# Reading a nanobody's interface with an RNA methyltransferase domain

The starting design is a nanobody (VHH) of 126 residues, and the model cannot place it on its target with any confidence. That target is an RNA 2-O ribose methyltransferase substrate binding domain-containing protein from the Parcubacteria group, possibly just one domain of it. All structures and binding changes described here are computational predictions, not observations.

Target sequence: MLEKSVLKHLTKLKLKKNRKEELEFVVEGLKGVNDALTSAMEVILVVIDGKLRDEKDFVDIIKKAENKGVAVTYCGRQDIDKIKDTETFSGILAVIAQRNSTLDNFDDGPIICLEDINDPGNLGTIIRTADWFGFKNILLSSDTVDVYNPKTVRSTMGSVFHLNFFKTANLFQTLEKIKKEYEYKLYALDLNGEDYKKIKSENKVVYIFGSESHGISPDIEKIVDKSYTIPGQGKAESLNVAVSAAIIMSHLS

Starting nanobody: QVQLQESGGGLVQAGGSLTLSCAVSGLTSSIYAMGWFRQAPGKEREFVAAIYVSIGVTYYTDSVKGRFTISRDNAKNTVFLQMNSLKPEDTAVYYCAARLTRYNYRISNPEDYDYWGQGTQVTVSS

Residues are numbered sequentially along each chain, not by an antibody scheme. Each variant is built on the current lead, the best design so far, and compared with it.

## The CDR2 loop

The first variant changes Y to F at position 59 of the binder, removing the tyrosine's hydroxyl. Without a reliable pose, Y59 has no assignable partner. The variant ranks lower than the starting design. Its placement is just as uncertain, so no contact explains the drop.

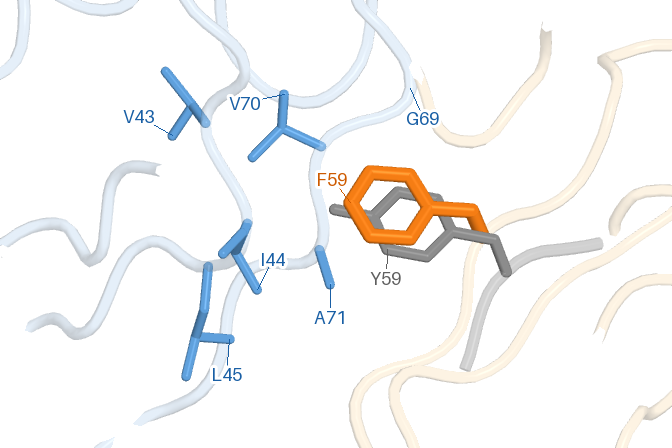
Y to F at binder position 59 near target I44, L45 and A71, with the old side chain gray, the new one orange and target residues blue. Only one of the repeated predictions is pictured each time, with dashes for its possible hydrogen bonds; the discussion ignores those that don't recur across predictions.

Two CDR2 changes come together next, I to L at position 55 and G to I at position 56, again at residues with no known contacts. The pair is predicted to bind worse. No trustworthy pose emerges. Replacing glycine may restrict the loop's backbone, but the two effects cannot be separated.

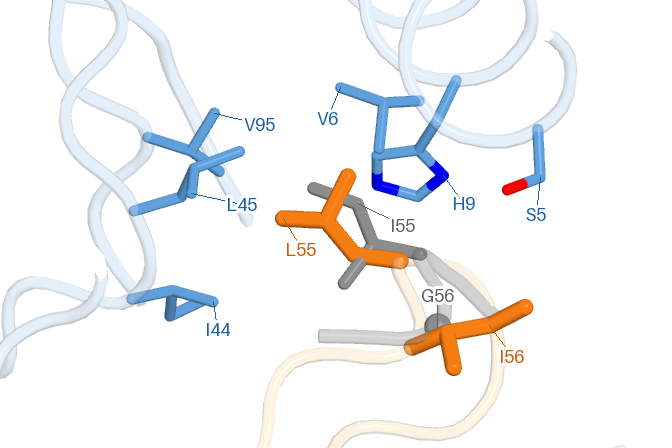
I to L at binder position 55 and G to I at 56, with target S5, V6, H9 and L45.

Another variant changes Y to I at position 59, where the tyrosine still has no defined partner. It is predicted to bind far better and becomes the current lead. The nanobody now adopts a confident pose, with its I59 against A71 in a target loop. Since phenylalanine ranked lower here, a compact, branched hydrophobic side chain probably fits this surface better than a ring.

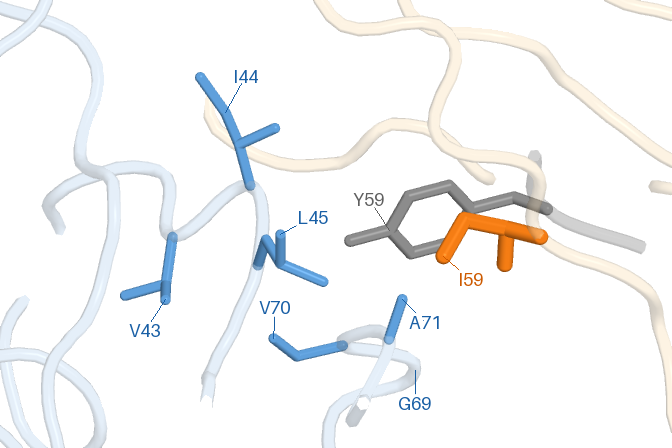
Y to I at binder position 59, with target L45, G69 and A71.

## Tyrosines of CDR2 and CDR3 and their neighbors

In CDR3, the change is Y to F at position 105, where the tyrosine only grazes the target's E42. This is expected to help, and F105 joins I59 in the current lead. The new ring rests on E42. The binder's Y32 also gains packing and a hydrogen bond there, and its Y103 reaches target Q98, although the binder's R99 loses a salt bridge to E42. Dropping the hydroxyl may let the ring settle against the glutamate's carbon stem.

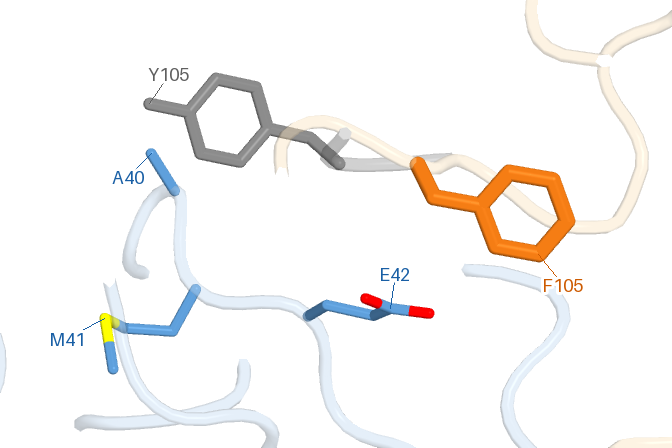
Y to F at binder position 105, with target A40, M41 and E42.

The next variant combines Y to E at position 52 with S to T at position 54. Binder Y52 hydrogen-bonds to target E42 and packs against E42 and I44, while S54 hydrogen-bonds to target E22. By the model, the variant is far less likely to bind. It has no dependable pose. A new negative charge among the target's glutamates is a plausible cause, though the threonine may contribute.

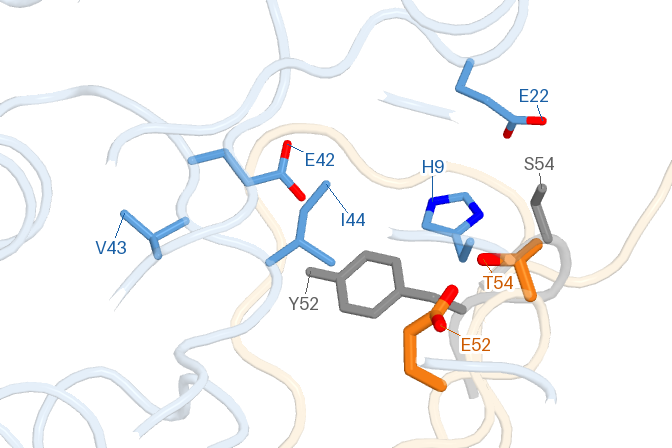
Y to E at binder position 52 and S to T at 54, with target E22, E42 and I44.

Y to V at position 103 replaces a ring that lies along the target's loop residues Q98, R99 and N100. This variant ranks lower. Valine reaches only N100, and the binder's Y32 and F105 lose their hold on target E42, despite a new bond from the binder's I55 backbone to target S5. Valine is probably too short to cover the loop.

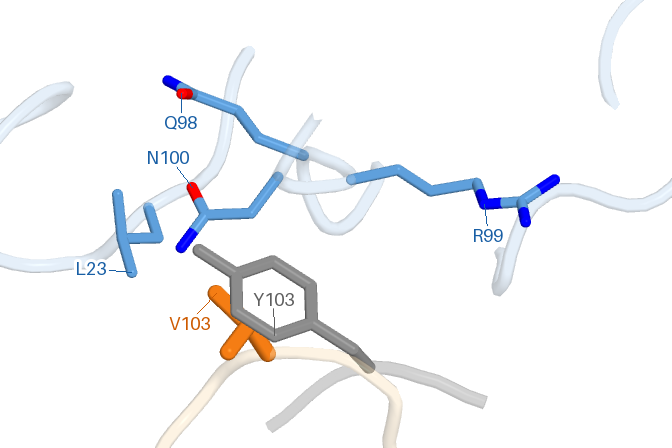
Y to V at binder position 103, with target L23, Q98, R99 and N100.

S to Y at position 54 is paired with F to P at position 105. In the current lead, the serine bonds to target E22 and the phenylalanine leans on target E42. Together the changes are expected to hurt greatly. The model can no longer settle on a pose. Tyrosine may crowd its site, while proline removes a ring and constrains CDR3, so either could be responsible.

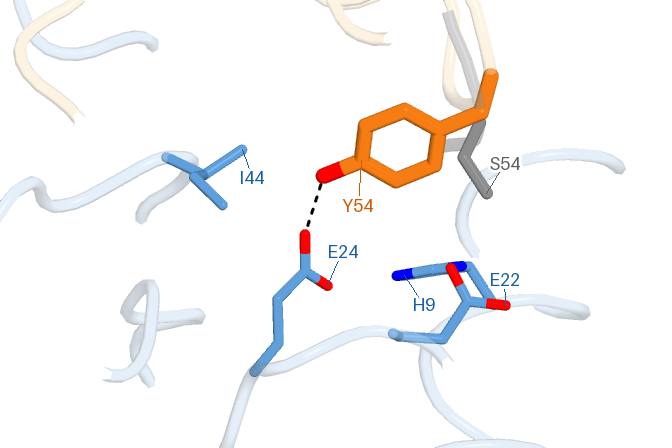
S to Y at binder position 54, with target H9, E22, E24 and I44.

Y to F at position 52 removes only the hydroxyl from the residue that bonds to target E42 and touches E42 and I44. The prediction is for far worse binding. F52 keeps the packing but cannot make the hydrogen bond. Binder Y32 also leaves E42 and Y103 leaves Q98, while I55 gains contacts with target S5 and V6. The hydroxyl's bond appears to be an anchor, which shows how differently the same substitution can fare at positions 52 and 105.

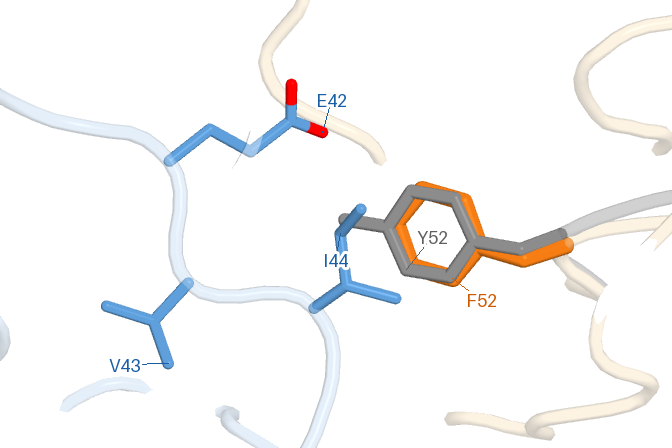
Y to F at binder position 52, with target E42, V43 and I44.

Next come I to L at position 55, which touches H9 on a target helix, and Y to K at position 103, which covers target Q98 through N100. The variant ranks far lower. Its pose is unresolved. Lysine gives up the flat ring and could bring positive charge near the target's R99, but leucine's share of the loss is unknown.

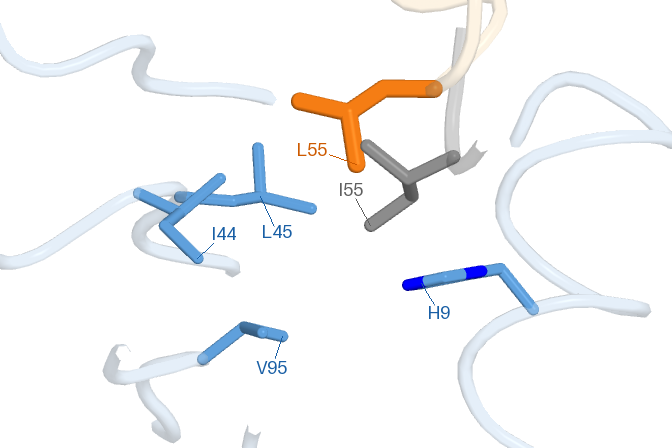
I to L at binder position 55, with target H9, I44, L45 and V95.

## Around the target's E22

S to H at position 54 replaces the binder serine that hydrogen-bonds to target E22. The variant ranks about the same, and the current lead stays. Histidine instead bonds to and packs against E24 on a target strand. The binder's I55 backbone gains a bond to target S5, and its Y103 loses target Q98. One polar contact seems to substitute for another with little net effect.

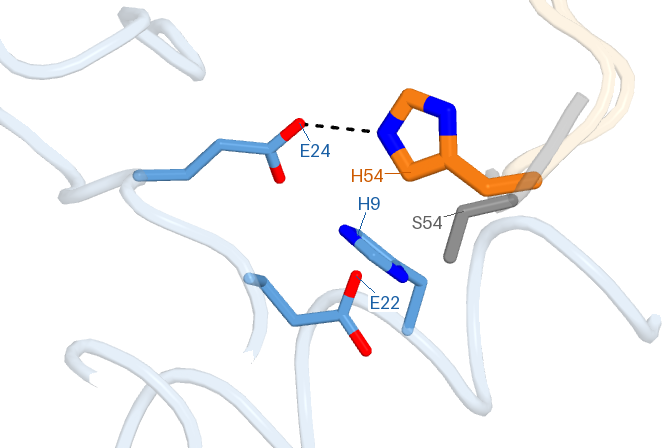
S to H at binder position 54, with target H9, E22 and E24.

In CDR3, R to S at position 102 shortens a residue that bonds to the backbone of target E22 and lies against E22 and L23. This is expected to hurt. Serine bonds to the backbone of both but loses the packing. Binder Y32 moves from target E42 to E24, S54 gains a bond to target H9, and Y52 stops packing on E42. Arginine's length and positive charge probably suit this acidic region better.

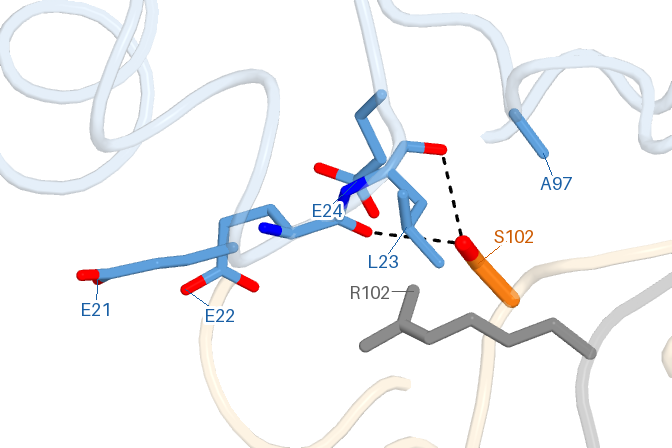
R to S at binder position 102, with target E21, E22, L23 and E24.

V to A at position 57 comes with T to K at position 101. The valine touches L45 on a target strand, and the threonine has no lasting contact. By the model, this variant is more likely to bind, and both changes enter the current lead. Binder A57 still touches L45, K101 forms a salt bridge with target E22, and the pose shifts. Binder Y32 trades target E42 for E24, S54 bonds to H9, and Y52 loses its packing on E42. Those same rearrangements accompanied the lower-ranking S102, so they alone are unlikely to explain the gain. The salt bridge is a plausible contributor, but neither change is tested separately.

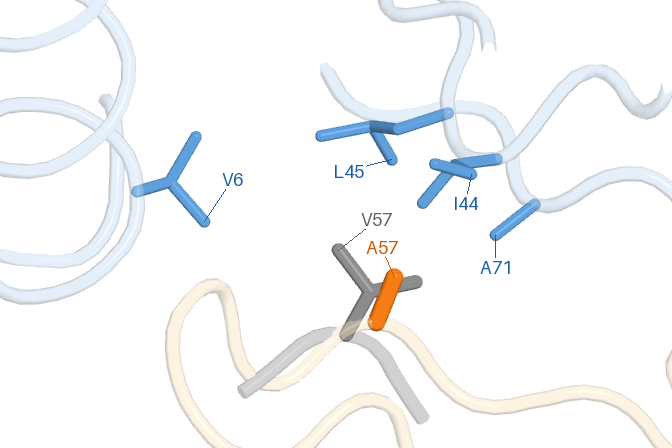
V to A at binder position 57, with target V6, I44, L45 and A71.

## Along the target's loops

Y to N at position 103 replaces a ring that now spans target L23 as well as Q98, R99 and N100. The variant is predicted to bind far worse. Asparagine keeps only L23 and N100. The binder's R102 takes over the salt bridge to target E22 from K101, while Y32 and F105 lose packing on target E24 and E42, respectively. As with valine, a smaller side chain seems unable to replace the broad ring.

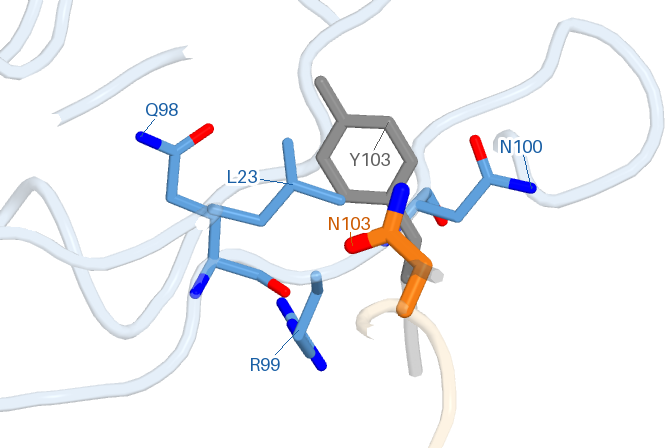
Y to N at binder position 103, with target L23, Q98, R99 and N100.

Y to Q at position 103 is combined with R to N at position 106. The tyrosine covers the same target patch, and the arginine hydrogen-bonds to the backbone of target A40. This pair ranks far lower. Glutamine touches L23 and N100 and bonds to the backbone of target R99, while binder N106 merely brushes E42. The new bond apparently cannot offset the lost ring packing, the lost A40 bond, or both.

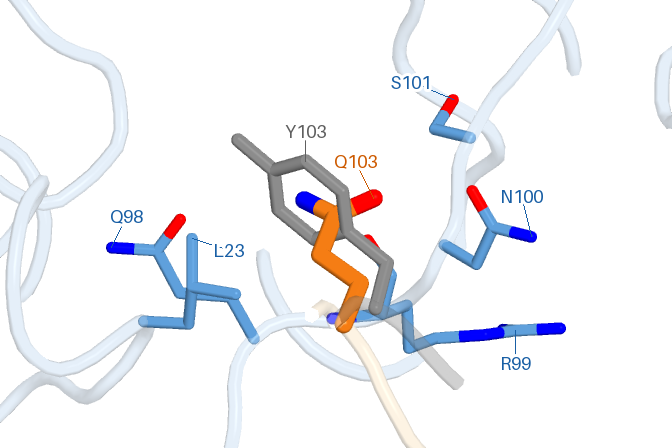
Y to Q at binder position 103, with target L23, Q98, R99 and N100.

Another pair is Y to R at position 52 and R to S at position 106. The tyrosine bonds to target E42 and touches I44, and the arginine holds the A40 backbone. The model makes this variant far less likely to bind. Binder R52 keeps I44 and forms salt bridges with target E22 and E24, but the bonds to E42 and A40 are gone. S106 hardly reaches E42, and binder I55 slips off target V95. The loss cannot be assigned to one change, but added charge pairs clearly do not guarantee a better prediction.

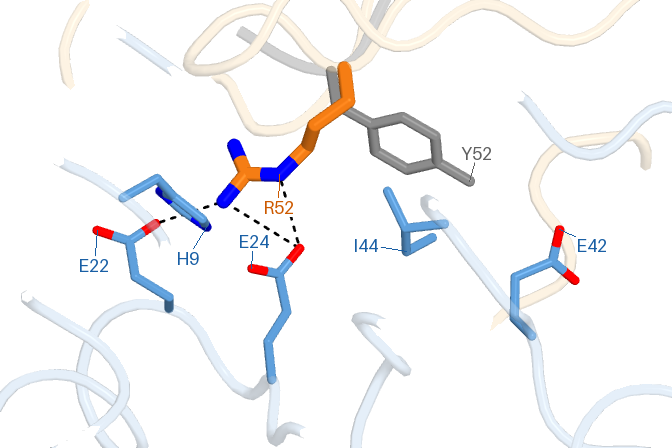
Y to R at binder position 52, with target E22, E24, E42 and I44.

N to Y at position 104 replaces an asparagine that hydrogen-bonds to the backbone of target N100. The change is expected to hurt badly. Tyrosine lies against the target's R99 without making that bond, and binder I55 again loses target V95. A small polar group probably fits this backbone better than a bulky ring.

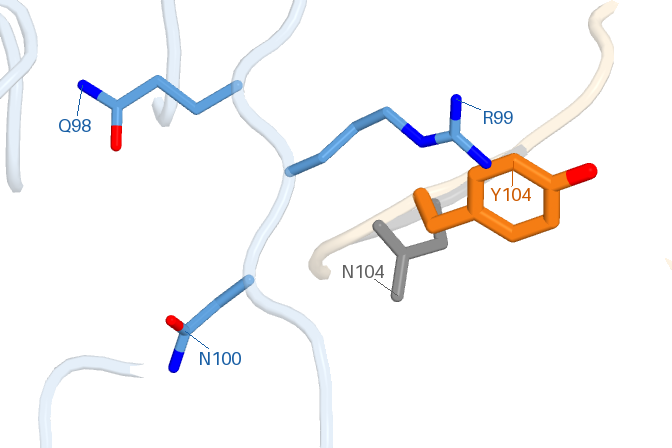
N to Y at binder position 104, with target Q98, R99 and N100.

## The whole interface

The best design carries V to A at position 57, Y to I at 59, T to K at 101 and Y to F at 105. It ranks far higher than the start, and its predicted interface is confident.

Final nanobody: QVQLQESGGGLVQAGGSLTLSCAVSGLTSSIYAMGWFRQAPGKEREFVAAIYVSIGATIYTDSVKGRFTISRDNAKNTVFLQMNSLKPEDTAVYYCAARLKRYNFRISNPEDYDYWGQGTQVTVSS

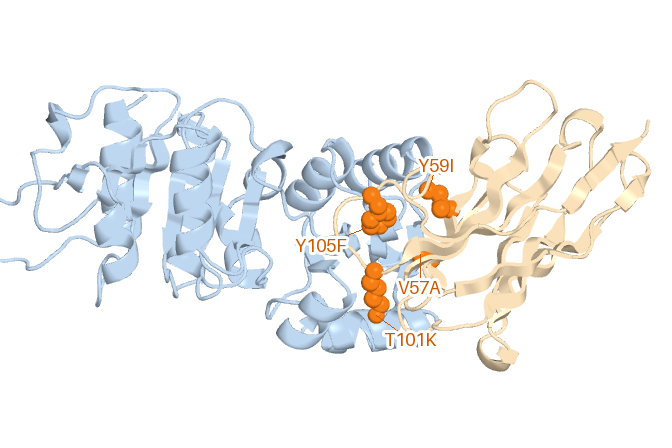
The final complex, with the target pale blue, the binder pale orange and side chains that differ from the start as orange spheres.

On the target's hydrophobic patch, the predictions favor aliphatic CDR2 side chains. Binder I55 packs against target V6, H9, L45 and V95, A57 meets L45, and I59, preferred over either ring tried, now rests on G69.

The target's glutamates call for well-placed partners: the hydroxyl of binder Y52 for E42, Y32 for E24 and, with less certainty, positive K101 for E22. Binder F105 offers a plain ring to target E42 and A97, and the I107 backbone also bonds to E42. Position 54 tolerated serine or histidine in the earlier pose.

Along the target's loops, the predictions favor a broad ring at binder position 103, asparagine at 104 for the N100 backbone, and probably arginine at 106 for the A40 backbone. They argue against removing the hydroxyl at 52, shrinking 103, putting serine at 102 or a bulky ring at 104, and trading established hydrogen bonds for new charge pairs.